Researcher: The target is a DUF3168 domain-containing protein from Brevundimonas.

Target sequence: MSGQDHAGPLVATLIARLKADAGVRAVLGVAPRVWDRAPAEAGEPFLTLGPVESRPVRGLGCGVEHRLTLTCSSAFHGVEEARAAIAAARACLDDTRPEIEGLRVISLTATMAETFHGRGFARAYGVLRLRAVTEDA

Starting minibinder: MDKDVEVYLEMRKGDEVYEMDAVFDTEKGKYNIFAYSEKSFEIVAYRKFNKDMTEEEIKKIMEEFAKENGFTDLKFKED

Here is the predicted structure of the unmutated complex.
Amino acid sequence: MSGQDHAGPLVATLIARLKADAGVRAVLGVAPRVWDRAPAEAGEPFLTLGPVESRPVRGLGCGVEHRLTLTCSSAFHGVEEARAAIAAARACLDDTRPEIEGLRVISLTATMAETFHGRGFARAYGVLRLRAVTEDA
Amino acid sequence: MDKDVEVYLEMRKGDEVYEMDAVFDTEKGKYNIFAYSEKSFEIVAYRKFNKDMTEEEIKKIMEEFAKENGFTDLKFKED
């Protein structure tokens, strides 16, 4: 890992982009619930940009690879809301290079998207996994 | 498989209570294994398996996955 933190600014920037995105707002509302951790008794639907695994890129001394997991929790009795939220989040982030002070985003790619019902069909969930590579700017 | 296995694991991280479920998706032929907060229903861990497994195998996987994610006080629940 380089000396400067890449993961914190990356996560903060992605959350801000999701909150501002017109496609995300079309599904989640004008003030979309997007967090790095959901508060207790969070209202559905919401997105969290949860665990980040970061590791140095082989052969690039200041490059960092990140694996990120974005999730959706939905109280709609079908999967359609979670699917729409994940699709909007993917459209917002996949194959983009957001600006981050002090860093350069080399790549940001969606690697997997899934939606599924929870226990007893009471809730539906979505998972979007992303791979990012950043370097010191 | 018609009446299939759903396995529920109650667990803790610090003072917070979580649940991990293993639920078979018959359309995709796979298990979804996911952990969530009982207060917010935030998903905090997720994995899938594309193969047929016994209940004992599923429970072992769930225990390993829970420990990998820092959960303690593991207790399987009855349906």

Modeller: All structures and binding effects here are computed, and would need experiments to confirm them.

Researcher: The first trial changes binder tyrosine 8 to glutamine, on the first strand, where the ring rests against target Arg119. What happens?

Modeller: Predicted binding is essentially unchanged, so the starting design remains the parent, the best design so far. Glutamine also lies against that arginine, suggesting that this contact does not require a ring.

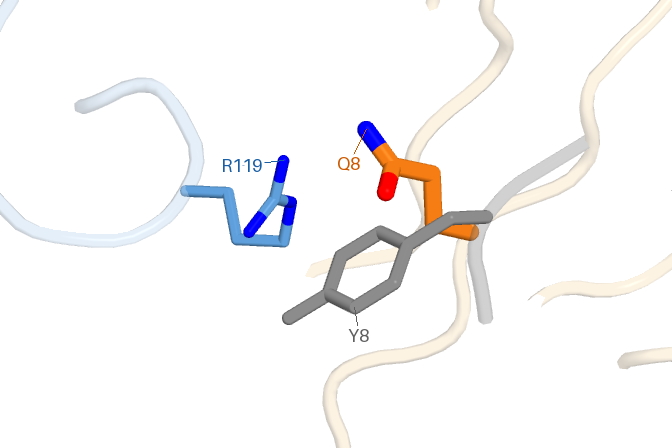
Binder tyrosine 8 to glutamine beside target Arg119, with the old side chain gray, the new one orange and the target blue. Here and below, any dashes link polar atoms that lie close in one sampled model; the discussion ignores those that don't recur across predictions.

Researcher: Binder Tyr18, on the second strand, only grazes target Arg37. What about tyrosine 18 to leucine?

Modeller: That variant is predicted to bind worse. Leucine makes no lasting target contact, the binder shifts, and its Lys30 loses a salt bridge to target Glu114. Tyrosine may help position the binder despite touching so little.

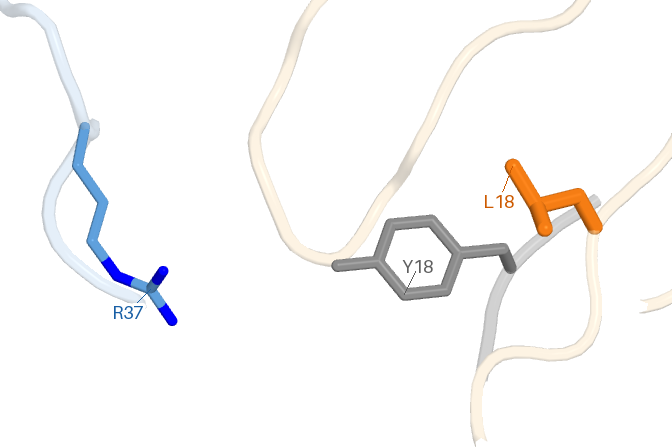
Binder tyrosine 18 to leucine, with target Arg37.

Researcher: On the binder's fourth strand, Lys48 forms a salt bridge with target Glu114. How does lysine 48 to glutamate fare?

Modeller: Predicted binding stays about the same, and the parent is kept. Negative charges now sit close together, so this particular bridge seems to contribute little.

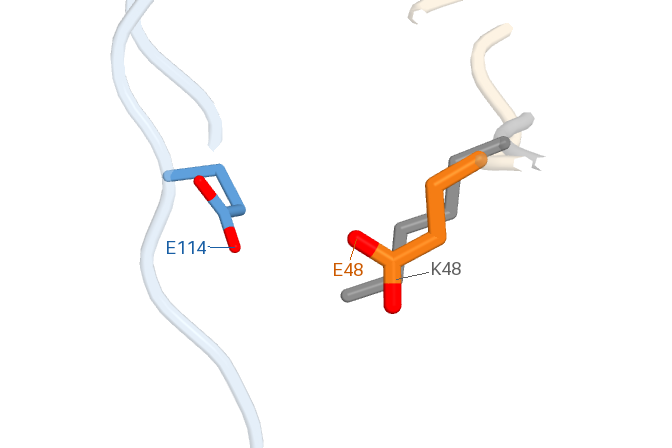
Binder lysine 48 to glutamate, with target Glu114.

Researcher: Next, binder tyrosine 8 to phenylalanine comes with serine 40 to valine. The tyrosine contacts target Arg119, while the serine, in a loop, brushes the target's Ala38 to Ala42 stretch, Glu44 and Phe46.

Modeller: Predicted binding is greatly reduced, and the binder cannot be placed reliably. Branched valine might crowd the target loop, but neither substitution is isolated here.

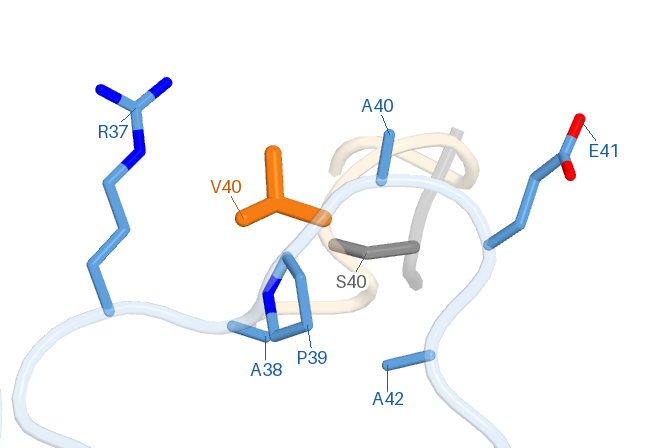
Binder serine 40 to valine, overlaid on the parent's pose beside target Arg37 to Ala42.

Researcher: Binder Phe34, on the third strand, sits against target Phe116, Gly118 and Tyr125. What does phenylalanine 34 to leucine do?

Modeller: The design is predicted to bind far worse. There is no dependable pose to read contacts from, though leucine's shape may suit this aromatic patch poorly.

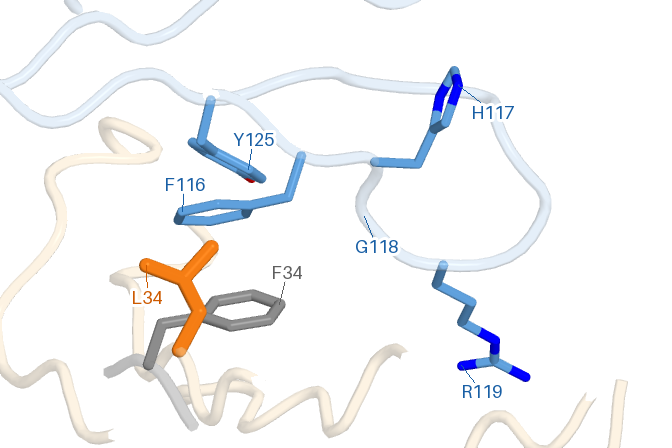
Binder phenylalanine 34 to leucine, with target Phe116, Gly118 and Tyr125.

Researcher: What about binder isoleucine 43 to leucine with tyrosine 46 to tryptophan? The loop isoleucine touches target Thr71 and Tyr125. The fourth-strand tyrosine contacts target Met112, Phe116 and Val127, and its backbone hydrogen-bonds to Arg129.

Modeller: Predicted binding is improved, and this becomes the parent. Leucine keeps the old contacts and adds target Phe116. Tryptophan covers the same hydrophobic residues and also lies against target Glu114 and Arg129, without the backbone hydrogen bond. Fuller coverage of this surface probably helps, although the credit cannot be divided between the substitutions.

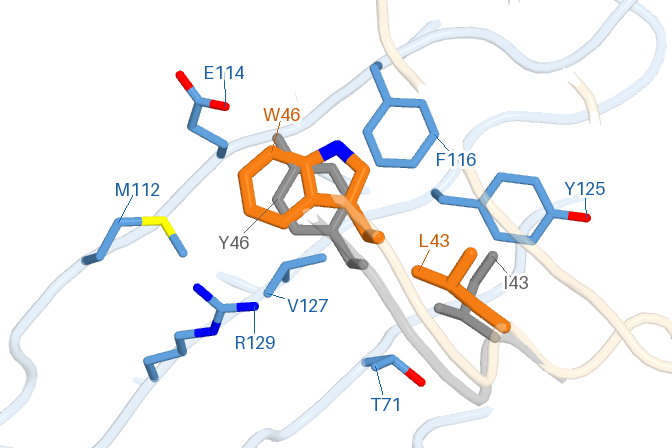
Binder isoleucine 43 to leucine and tyrosine 46 to tryptophan, with target Thr71, Met112, Phe116, Tyr125 and Val127.

Researcher: Binder Tyr8 still leans on target Arg119. Does tyrosine 8 to serine matter?

Modeller: It makes little difference to predicted binding and is not carried forward. Serine hydrogen-bonds to the arginine, and binder Glu6 gains a salt bridge to it, perhaps compensating for the missing ring.

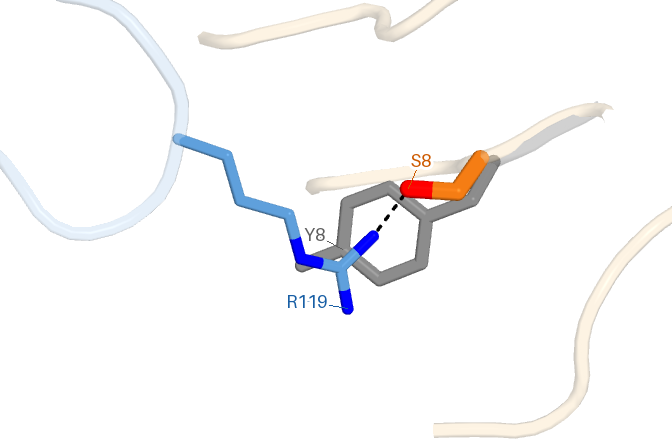
Binder tyrosine 8 to serine, with target Arg119.

Researcher: Binder Phe41, in a loop, rests against target Arg123 and hydrogen-bonds through its backbone to target Ser73. What follows from phenylalanine 41 to histidine?

Modeller: This design is predicted to bind better and becomes the parent. Histidine preserves both contacts and adds a hydrogen bond to the arginine. A polar ring plausibly suits that charged neighbor better, offering both a flat face and a hydrogen-bond acceptor. Elsewhere, binder Tyr18 gains a hydrogen bond to target Arg37.

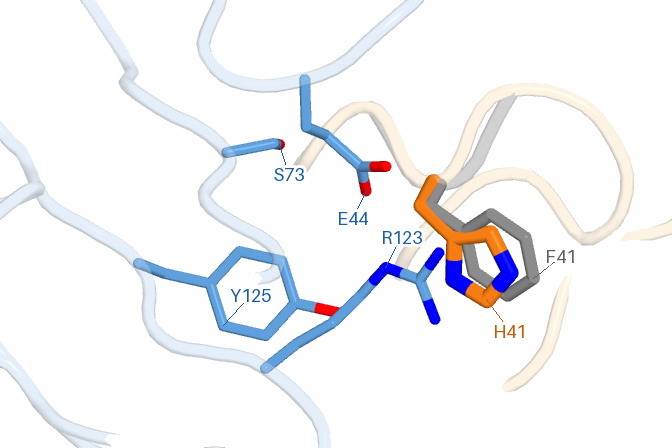
Binder phenylalanine 41 to histidine, with target Glu44, Ser73, Arg123 and Tyr125.

Researcher: And binder phenylalanine 34 to methionine, where the ring meets target Phe116, Gly118 and Tyr125?

Modeller: Predicted binding holds roughly steady, so phenylalanine stays. Methionine reaches the same residues plus target His117. Its flexible chain can probably mold itself to the patch.

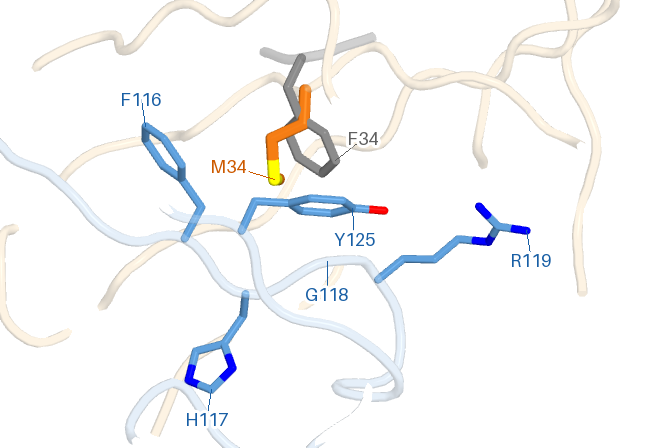
Binder phenylalanine 34 to methionine, with target Phe116, His117, Gly118 and Tyr125.

Researcher: With binder Tyr18 now hydrogen-bonded to target Arg37, what does tyrosine 18 to glutamine do?

Modeller: Predicted binding is sharply reduced. Glutamine finds no stable target partner, and binder Asp79 loses a salt bridge to target Arg119. Since leucine also hurts in a parent lacking that hydrogen bond, the ring itself may matter, perhaps by supporting the binder's structure.

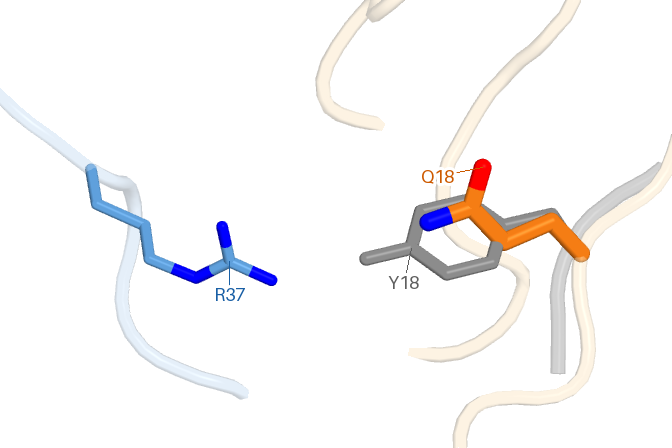
Binder tyrosine 18 to glutamine, with target Arg37.

Researcher: How about binder phenylalanine 34 to valine, at its contact with target Phe116, Gly118 and Tyr125?

Modeller: It is predicted to bind about as well as the parent, which is retained. Valine touches both aromatic residues but not the glycine. Binder Glu6 gains contacts with target Arg119 and Gly120, which might offset the smaller side chain.

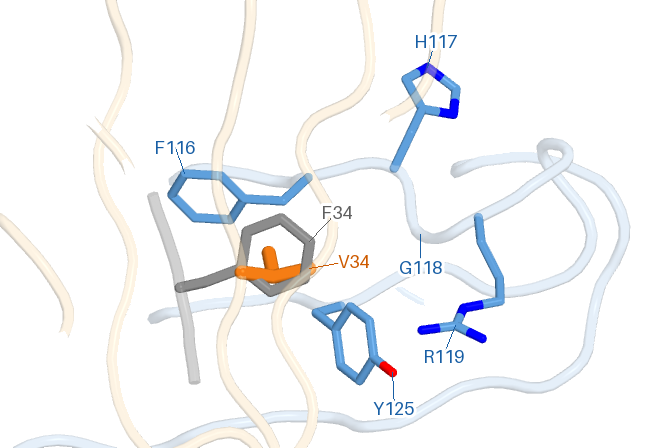
Binder phenylalanine 34 to valine, with target Phe116, Gly118 and Tyr125.

Researcher: Further along that strand, binder Tyr36 only skims target Tyr125. What comes of tyrosine 36 to valine?

Modeller: Predicted binding is improved, making this the parent. Valine settles against the target tyrosine, and binder Asp4 now contacts target Arg119 and hydrogen-bonds to the Gly120 backbone. A compact side chain that favors strands may simply fit better. Binder Tyr18 loses its hydrogen bond to target Arg37, so that bond appears dispensable.

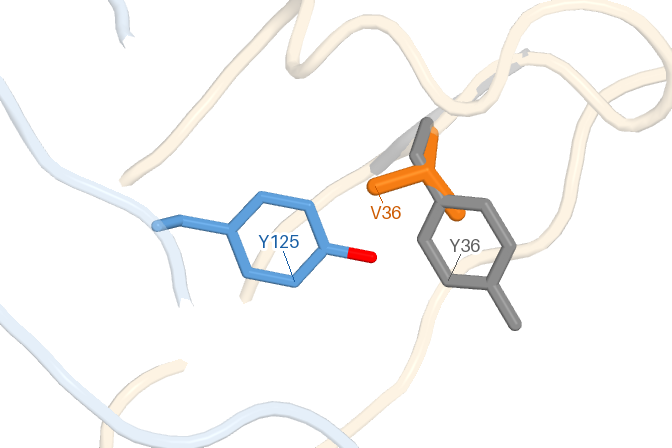
Binder tyrosine 36 to valine, with target Tyr125.

Researcher: Now binder lysine 28 to histidine accompanies phenylalanine 34 to isoleucine. The loop lysine lightly touches target Glu114 and Thr115, and the phenylalanine covers target Phe116, Gly118 and Tyr125.

Modeller: The variant is predicted to bind much worse. Histidine has no persistent contact, isoleucine misses the glycine, and binder Asp4 lets go of target Arg119 and Gly120. A looser hold on that target loop may contribute, but neither substitution can be blamed alone.

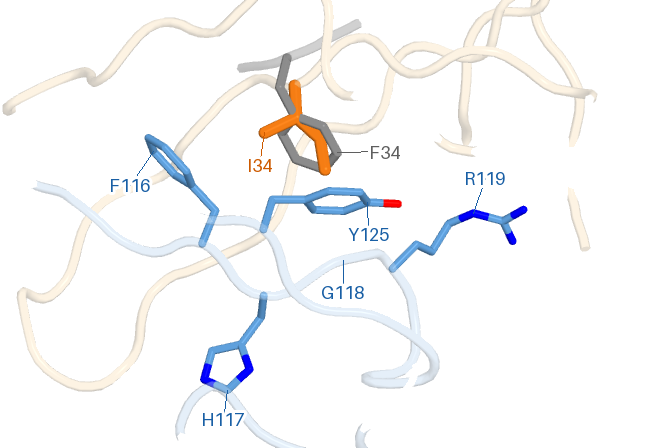
Binder phenylalanine 34 to isoleucine, with target Phe116, Gly118 and Tyr125.

Researcher: What about binder tyrosine 8 to serine with arginine 47 to lysine? The tyrosine contacts target Arg119, while the fourth-strand arginine has no regular target partner.

Modeller: Together they reduce predicted binding. Lysine likewise makes no lasting contact. Serine hydrogen-bonds to target Arg119, but binder Asp4 and Glu6 lose their contacts with that loop, which may outweigh the new bond.

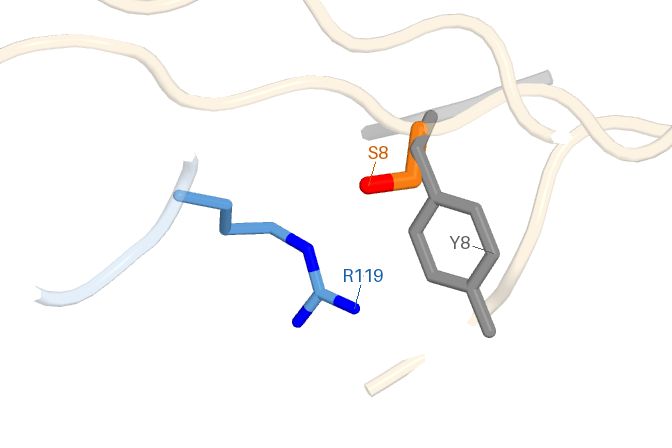
Binder tyrosine 8 to serine in the paired substitution, with target Arg119.

Researcher: And binder tyrosine 8 to serine alone, replacing the ring against target Arg119 in this parent?

Modeller: Predicted binding is again reduced, so the lysine is not needed for a loss. Serine hardly reaches the arginine, and the same binder Asp4 and Glu6 contacts disappear. This substitution is neutral in an earlier parent, suggesting that the ring now supports contacts that have formed around it.

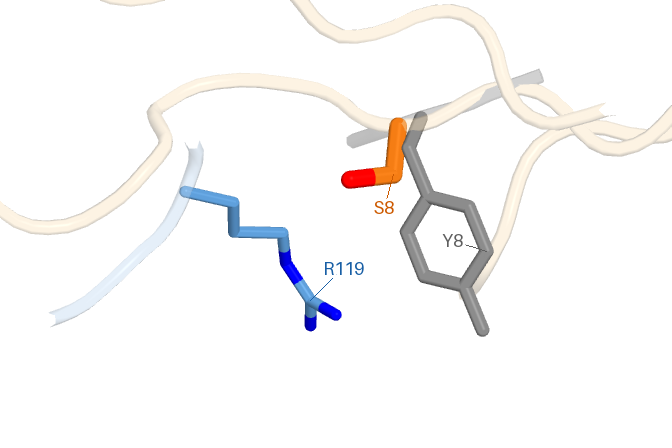
Binder tyrosine 8 to serine alone, with target Arg119.

Researcher: Its first-strand neighbor, binder Val7, has no consistent target contact. What does valine 7 to glutamate do?

Modeller: The design is predicted to bind far worse. Glutamate only brushes target Arg119, the binder shifts, and hydrogen bonds to target Arg119 and Gly120 are lost. Replacing a hydrophobic residue with a charge may disturb the binder's own packing.

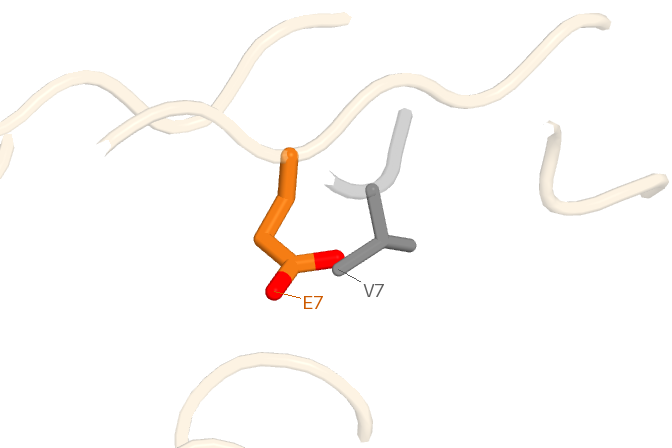
Binder valine 7 to glutamate, with the parent overlaid on the new pose and no target residue near enough to draw.

Researcher: Binder Lys39, in a loop, touches target Ala40. What about lysine 39 to glutamate?

Modeller: Predicted binding is about unchanged, and the parent stays. Glutamate touches the same alanine, so the contact seems indifferent to charge.

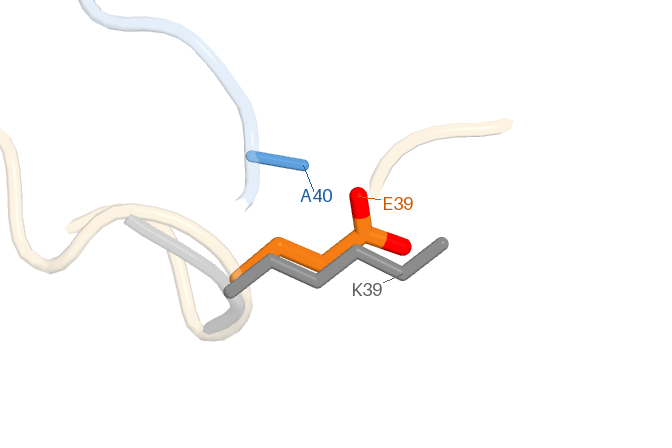
Binder lysine 39 to glutamate, with target Ala40.

Researcher: How does binder phenylalanine 34 to leucine fare in this parent, where the ring still meets target Phe116, Gly118 and Tyr125?

Modeller: It is predicted to bind worse. Leucine keeps the aromatic partners but misses the glycine, and binder Asp4 and Glu6 lose their hold on the target loop. Valine misses that glycine without penalty in an earlier parent, so side-chain shape and surroundings probably both matter.

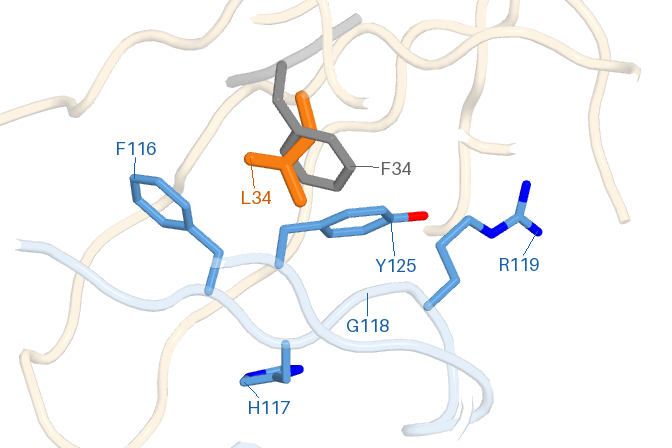
Binder phenylalanine 34 to leucine, with target Phe116 to Arg119 and Tyr125.

Researcher: Which design is best overall?

Modeller: The one carrying phenylalanine 41 to histidine, tyrosine 36 to valine, isoleucine 43 to leucine and tyrosine 46 to tryptophan. It is predicted to bind far better than the start, with a confidently modelled interface.

Final sequence: MDKDVEVYLEMRKGDEVYEMDAVFDTEKGKYNIFAVSEKSHELVAWRKFNKDMTEEEIKKIMEEFAKENGFTDLKFKED

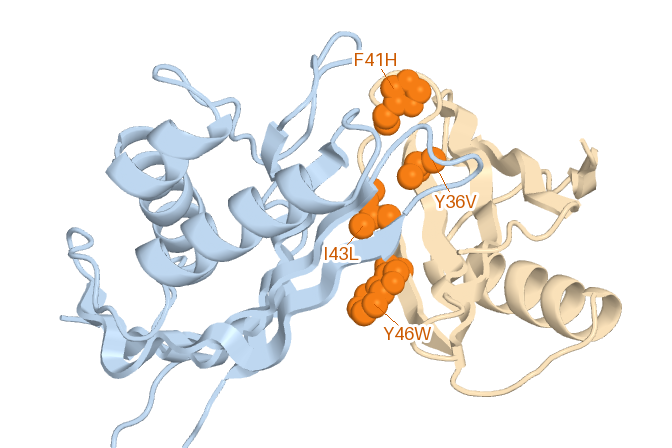
The final complex, with the target pale blue, the binder pale orange and the substituted side chains as orange spheres.

Researcher: What does this target want from a binder?

Modeller: The predictions favor hydrophobic cover over target Met112, Phe116, Tyr125 and Val127. On the binder, that means compact valine at 36, leucine at 43 together with tryptophan at 46, and phenylalanine at 34, although methionine and valine are tolerated there in an earlier parent. Beside target Arg123, they favor a polar ring at binder position 41. Binder Glu42 hydrogen-bonds to target Thr48 and the Ala38 backbone, but no trial tests its importance.

They also favor keeping binder Val7, Tyr18 and, in the final setting, Tyr8, along with the contacts to target Arg119 and Gly120. Charge reversals at binder positions 39 and 48 matter little. The choices to avoid are leucine at 34, glutamate at 7, and leucine or glutamine at 18, since even residues with little target contact can sustain predicted binding.